# Minibinder design against an Immunity protein 30 domain

A helical tryptophan, with a tyrosine and an isoleucine nearby, marked the site studied on the Immunity protein 30 domain-containing protein from Chamaesiphon. Nothing was measured: all structures and outcomes here were computed predictions.

Target sequence: MLDKEKIVKIINEIDSLFIEDTRYPIFWNQLTQLLSEDEQETIDFLDSCNDENIINNISSIFDNISSNLQSNKFIKCLKRLEIKFPNLLLYPMIEAAVYSMET

Starting minibinder, 81 residues: RRRHRRFIANRLAHLYKRYFSEGREEELREILESHGFGEVFELLERFIQAGSREEQFEAFEEIADDEKIVEALRVLEEDEQ

The binder's first helix laid R3, H4 and F7 against that tryptophan, target W28, and ran on to target L89. Its fourth helix met target Y91, P92 and M93, and its fifth met the target's I19 and E20 loop. Each step mutated the reference, meaning the best design so far.

## Step 1: R6K+F7D+R74N

Predicted binding after R6K+F7D+R74N was far worse than that of the reference. Binder F7 had rested on target I19, Y24 and W28, while R6 bonded to the target's P92 backbone and R74 paired with target E20. The variant could not be placed reliably, perhaps because aspartate brought charge into a nonpolar patch.

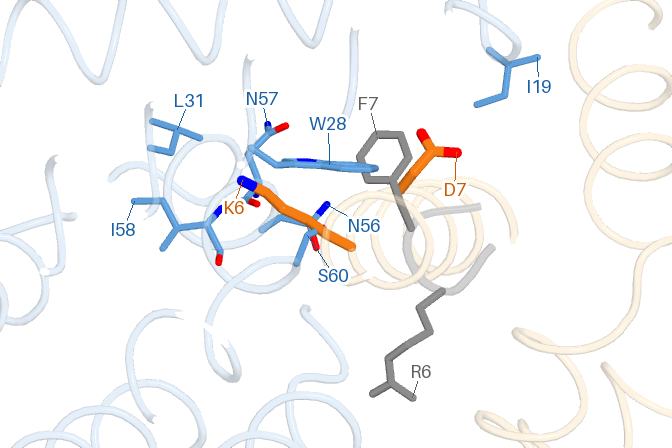
R6K and F7D laid onto the earlier pose, with old side chains gray, new ones orange and target residues, including I19, W28 and S60, blue. Each close-up shows one of several predicted models, with close polar atoms joined by dashes; a bond that most other predictions lack is treated as absent in the text.

## Step 2: F7H+I8V+A13L

Modelled binding moved sharply downward after F7H+I8V+A13L. Histidine kept target W28 and bonded to target S60, but gave up I19 and Y24. Valine still met target I19 and binder position 13 stayed peripheral, making the polar ring the likeliest cause.

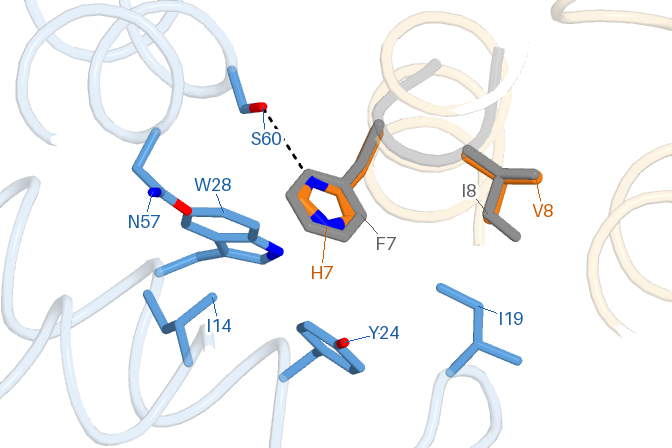
F7H and I8V beside target I19, Y24, W28 and S60.

## Step 3: H4F+F7H+R53I

H4F+F7H+R53I appeared to impair predicted binding severely, and no dependable pose emerged. The mutations altered both binder rings against target Y24 and W28 and removed the charge that paired with target E82, so the blame could not be divided.

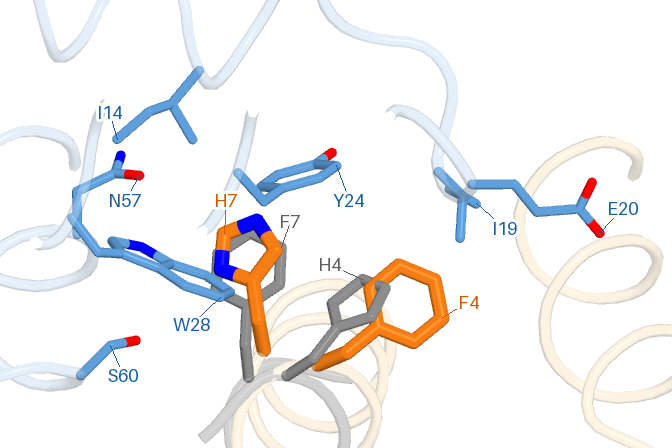
F7H and H4F near target I19, Y24 and W28.

## Step 4: F7M+N10A+F57P

The F7M+N10A+F57P variant's computed affinity sank far below the reference, and its placement was uncertain. Alanine could not replace binder N10's hydrogen bond to target N56. Proline removed a ring from target P92, E95 and Y99 and may have distorted the binder's fourth helix.

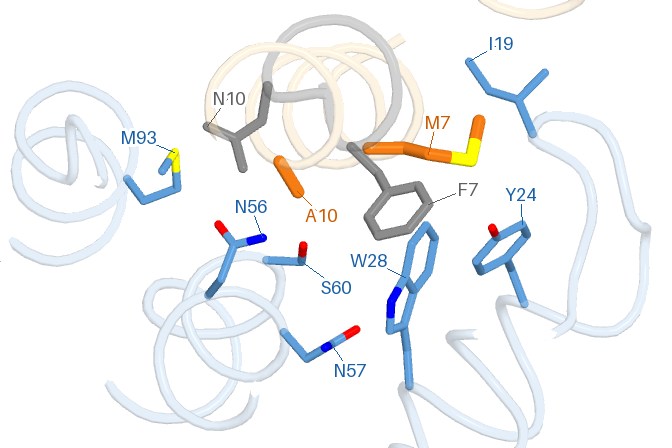
F7M and N10A near target W28, N56 and M93.

## Step 5: R6Q+A13G+F60L

R6Q+A13G+F60L greatly weakened predicted binding, leaving no trustworthy pose. Binder R6 had bonded to the target's P92 backbone, and F60 had covered target P92 and M93. Shorter side chains might have fallen short there, and glycine tends to loosen helices.

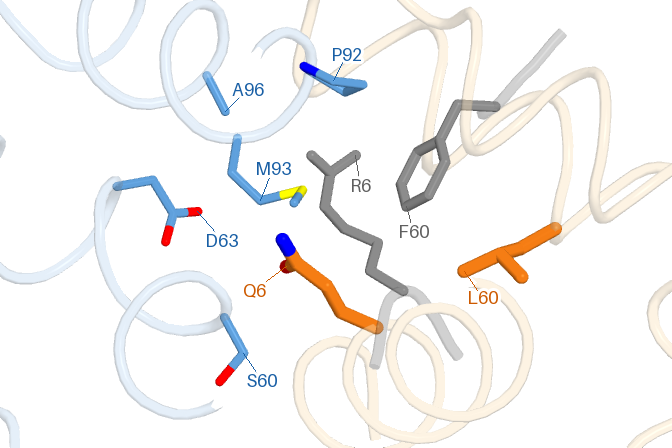
R6Q and F60L near target D63, P92 and M93.

## Step 6: R53Y+V70Y

With R53Y+V70Y, the binder was expected to bind less avidly than the reference. Binder Y53 still leaned on target Y91, but the salt bridge to target E82 became a hydrogen bond. Although Y70 reached target I19 as well as E20, binder F7 lost I19 and F57 lost target Y99, apparently a poor exchange.

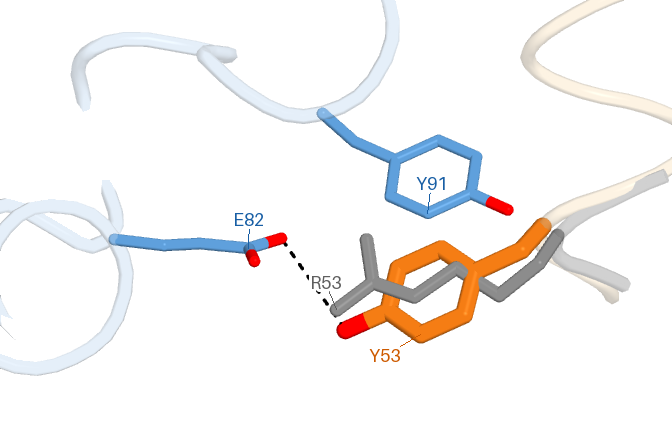
R53Y beside target E82 and Y91.

## Step 7: R11E+R53M

Computed binding after R11E+R53M was worse than that of the reference. Methionine preserved packing against target Y91 but not the salt bridge to E82, suggesting that the charge was useful. Binder position 11 only grazed the target in either form, and K17 lost its bond to the target's N87 backbone.

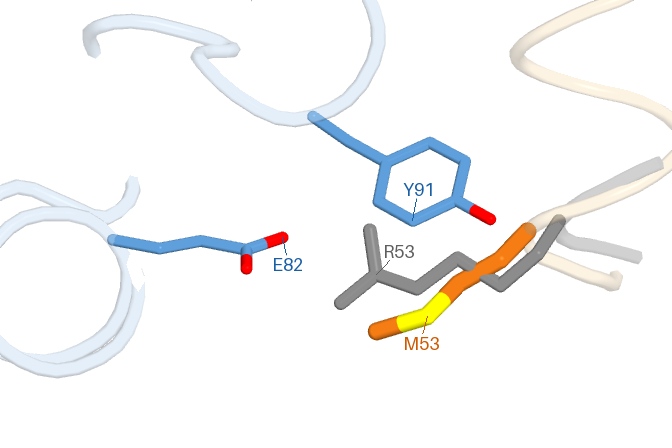
R53M beside target E82 and Y91.

## Step 8: F47R+F57Q

Per the model, binding fell steeply after F47R+F57Q, and the complex had no reliable arrangement. Both binder phenylalanines had lain against target P92, whose nonpolar ring probably made a poor partner for arginine and glutamine.

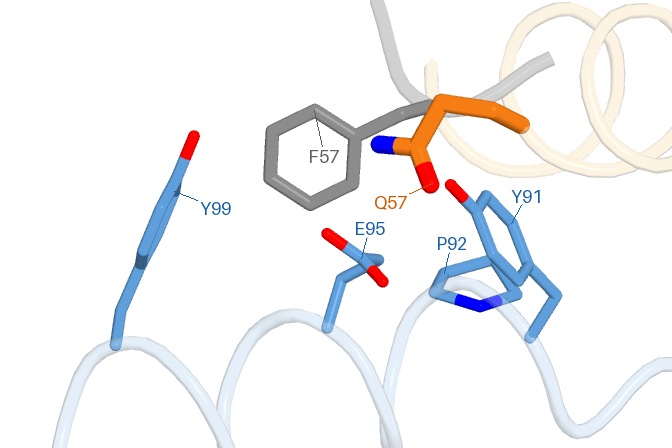
F57Q near target P92, E95 and Y99.

## Step 9: N10S+F47Y+R74Y

N10S+F47Y+R74Y appeared to impair modelled binding badly. Serine kept the bond to target N56, while binder Y47 left target P92 and bonded to the L89 backbone. Binder Y74 found no lasting partner in place of target E20. Binder F7, K17 and F57 also shed contacts, so the damage may have been spread across the interface.

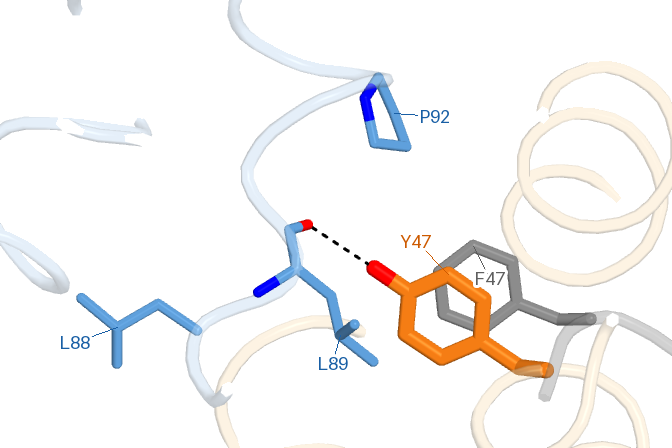
F47Y beside target L88, L89 and P92.

## Step 10: F47L+R53K+Q56R

Predicted affinity with F47L+R53K+Q56R dropped far below the reference. Lysine maintained the contacts with target E82 and Y91. However, binder L47 no longer held target L89 or P92, and R56 lost the glutamine's packing against target Y91, pointing to lost nonpolar contact as a possible cause.

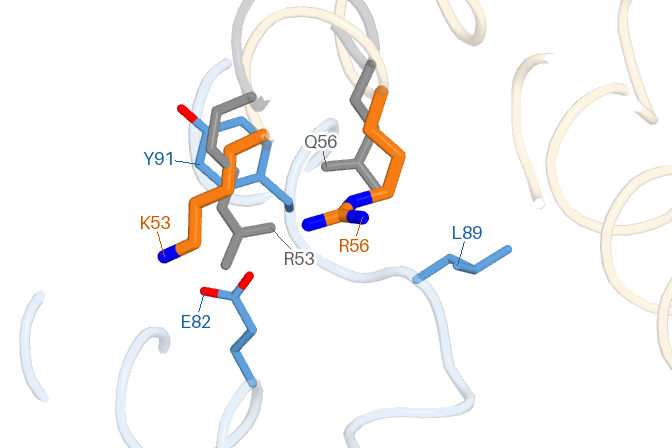
R53K and Q56R near target E82, L89 and Y91.

## Step 11: F7L+F57E

The computed effect of F7L+F57E was to weaken binding greatly, with no convincing pose. Aromatic rings were removed from both the W28 and P92 sides of the target, and the new glutamate may have been repelled by target E95.

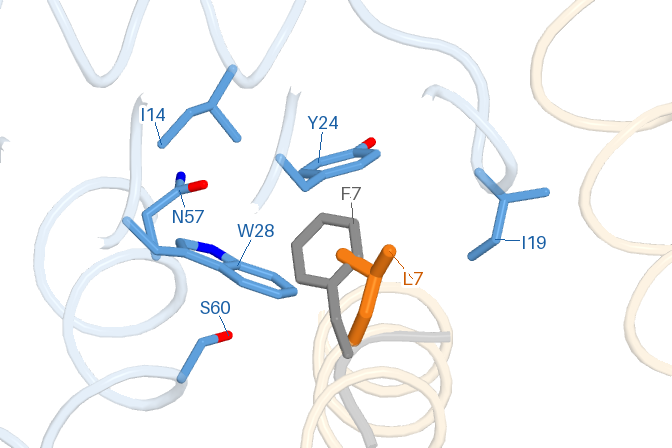
F7L near target I19, Y24 and W28.

## Step 12: N10E+K17L+F60Y

The N10E+K17L+F60Y binder was expected to bind far less avidly than the reference. Glutamate traded target N56 for S59 and S60 and lay against target M93, possibly an awkward place for a charge. Leucine lost the hydrogen bonds to target N87, whereas tyrosine kept target P92 and M93. Binder F7 also slipped off target I19.

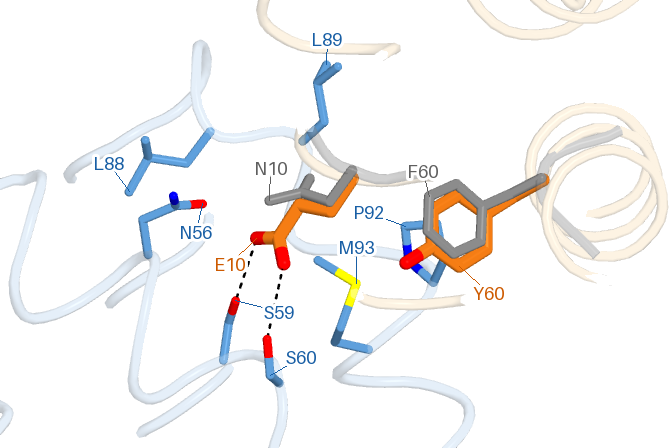
N10E and F60Y among target N56, S59, S60, P92 and M93.

## Step 13: R3Q+K17A

Predicted binding after R3Q+K17A was on par with the reference, which remained the starting design. Glutamine kept target W28 and N64 without the salt bridge to D63, and alanine gave up the bonds to target N87. Neither long cationic side chain seemed essential.

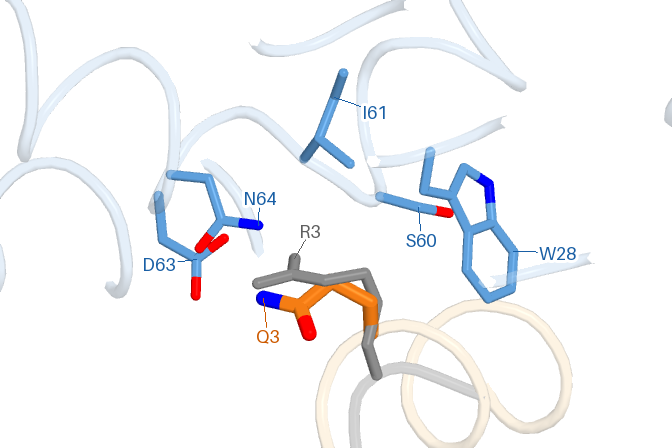
R3Q beside target W28, D63 and N64.

## Step 14: R3N+H14Q

Modelled binding moved upward after R3N+H14Q, and this variant became the reference. Binder N3 lost the salt bridge to target D63 but kept W28 and N64 and added I61. Binder Q14 retained the bond to the target's L88 backbone without the histidine's packing. Binder H4 gained a bond to target W28 and F7 met target S60, so the helix may have seated better, though neither mutation was tested alone.

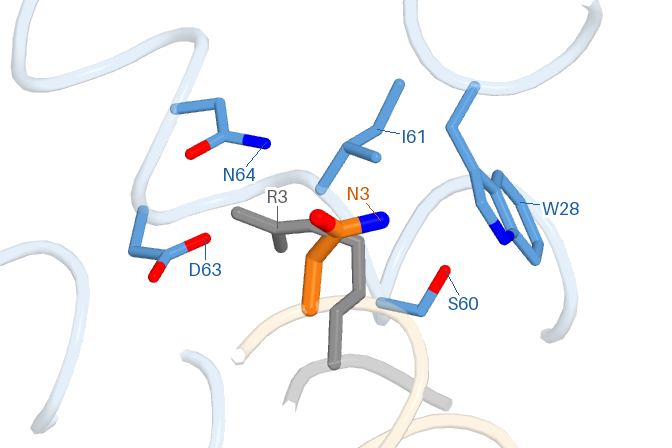
R3N beside target W28, I61 and N64.

## Step 15: H4Y+F7M+K17A

H4Y+F7M+K17A appeared to impair predicted binding heavily, and the pose shifted. Binder Y4 left target Y24 and W28 for E20, M7 lay across that same region, and A17 lost hold of the target. Binder N3, I8 and N10 also lost contacts, suggesting that the first helix had been unseated.

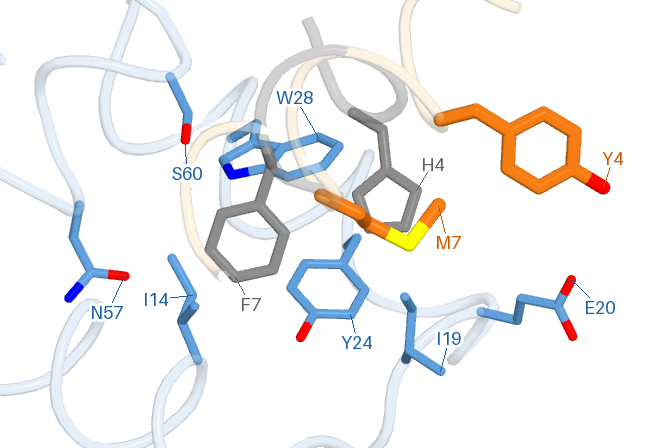
F7M and H4Y near target I19, E20, Y24 and W28.

## Step 16: H4Y+N10L+F47Y

The H4Y+N10L+F47Y variant's predicted affinity rose above the reference, and all three mutations were carried forward. This time, with F7 and K17 present, binder Y4 rested on target Y24 and W28 and bonded to the I19 backbone. Binder L10 gave up the bond to target N56 and nestled against L89 and M93, plausibly a good nonpolar match. Binder Y47 kept target P92. Both tyrosines had appeared in losing combinations, so the gain could be assigned only to the set.

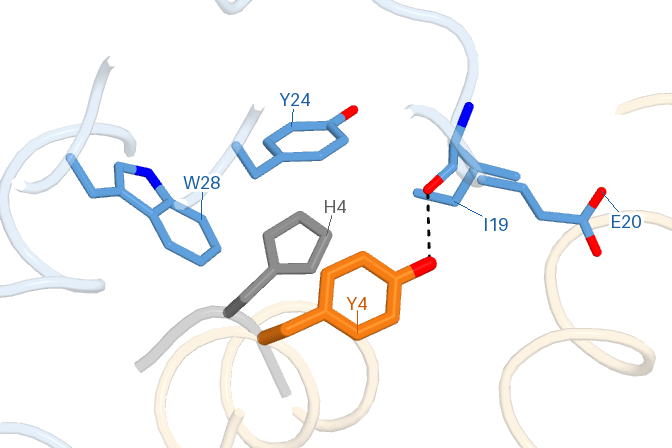
H4Y beside target I19, Y24 and W28.

## Step 17: F7M+E62R

F7M+E62R left computed binding about as it was and was not adopted. Methionine held target Y24 and W28 but not I19, which binder R11 also lost and Y4 picked up, perhaps in compensation. Binder position 62 made no stable target contact before or after.

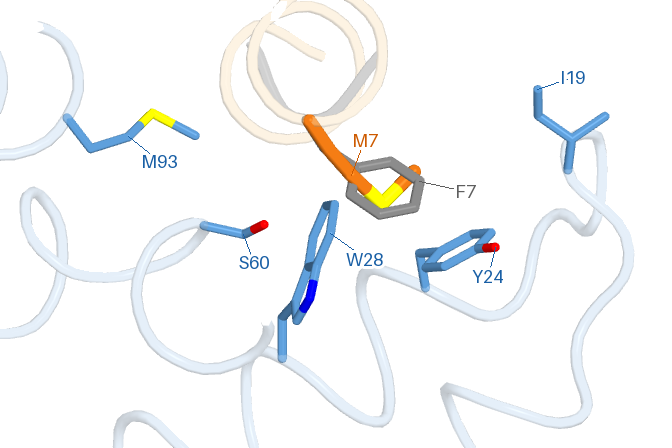
F7M near target I19, Y24 and W28.

## Step 18: F7M+A13L

With F7M+A13L, the binder was expected to bind about as avidly as the reference, which was retained. Methionine again covered target Y24 and W28, while leucine, like alanine, merely brushed target L89. A flexible nonpolar chain could apparently replace the ring in this background.

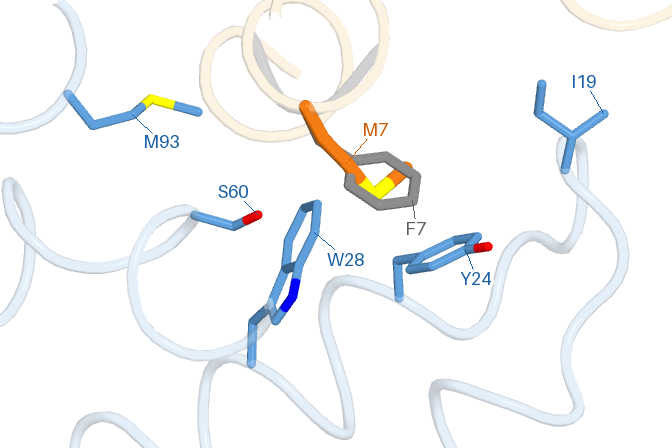
F7M among target Y24, W28, S60 and M93.

## Step 19: R11S+F60I

Predicted binding after R11S+F60I was far worse than that of the reference, and no credible pose remained. Binder R11 had lain along target I19, and F60 over target P92 and M93. The smaller replacements probably covered these surfaces less well.

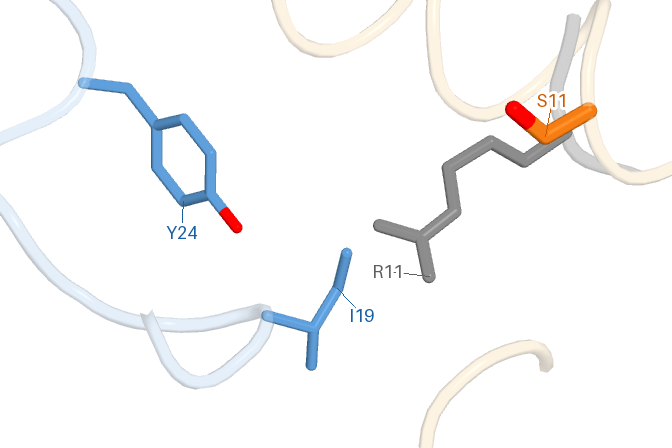
R11S laid onto the earlier pose, near target I19 and Y24.

## Final design: R3N+H4Y+N10L+H14Q+F47Y

The best design came from step 16 and included the mutations of step 14. It was predicted to bind far better than the start, with a confidently modelled interface.

Final sequence: RRNYRRFIALRLAQLYKRYFSEGREEELREILESHGFGEVFELLERYIQAGSREEQFEAFEEIADDEKIVEALRVLEEDEQ

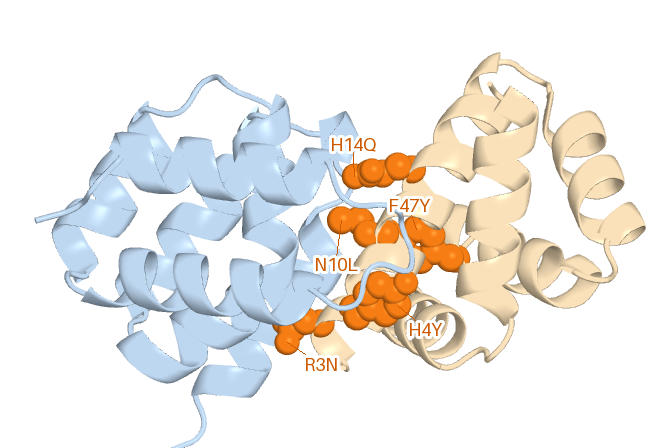
The final complex, with the target pale blue, the binder pale orange and side chains that differ from the start as orange spheres.

## What the predictions favored

The predictions favored covering two nonpolar patches on the target. At target I19, Y24 and W28, that meant an aromatic residue at binder position 4 and phenylalanine at 7, supported by I8, R11 and L73. Methionine at 7 was tolerated only in the final background. At target L89, P92 and M93, the best design used leucine at binder position 10 and aromatic rings at 47, 57 and 60.

Around these patches, the favored binder had neutral amides at 3 and 14, bonding to the target backbone, and arginines at 53 and 74, pairing with target E82 and E20.

The combinations to avoid put polar residues at binder position 7, removed the rings at 47, 57 or 60, or gave up either of those salt bridges. Because mutations always came in groups, these preferences remained inferences, and the same mutation could fare differently with different partners.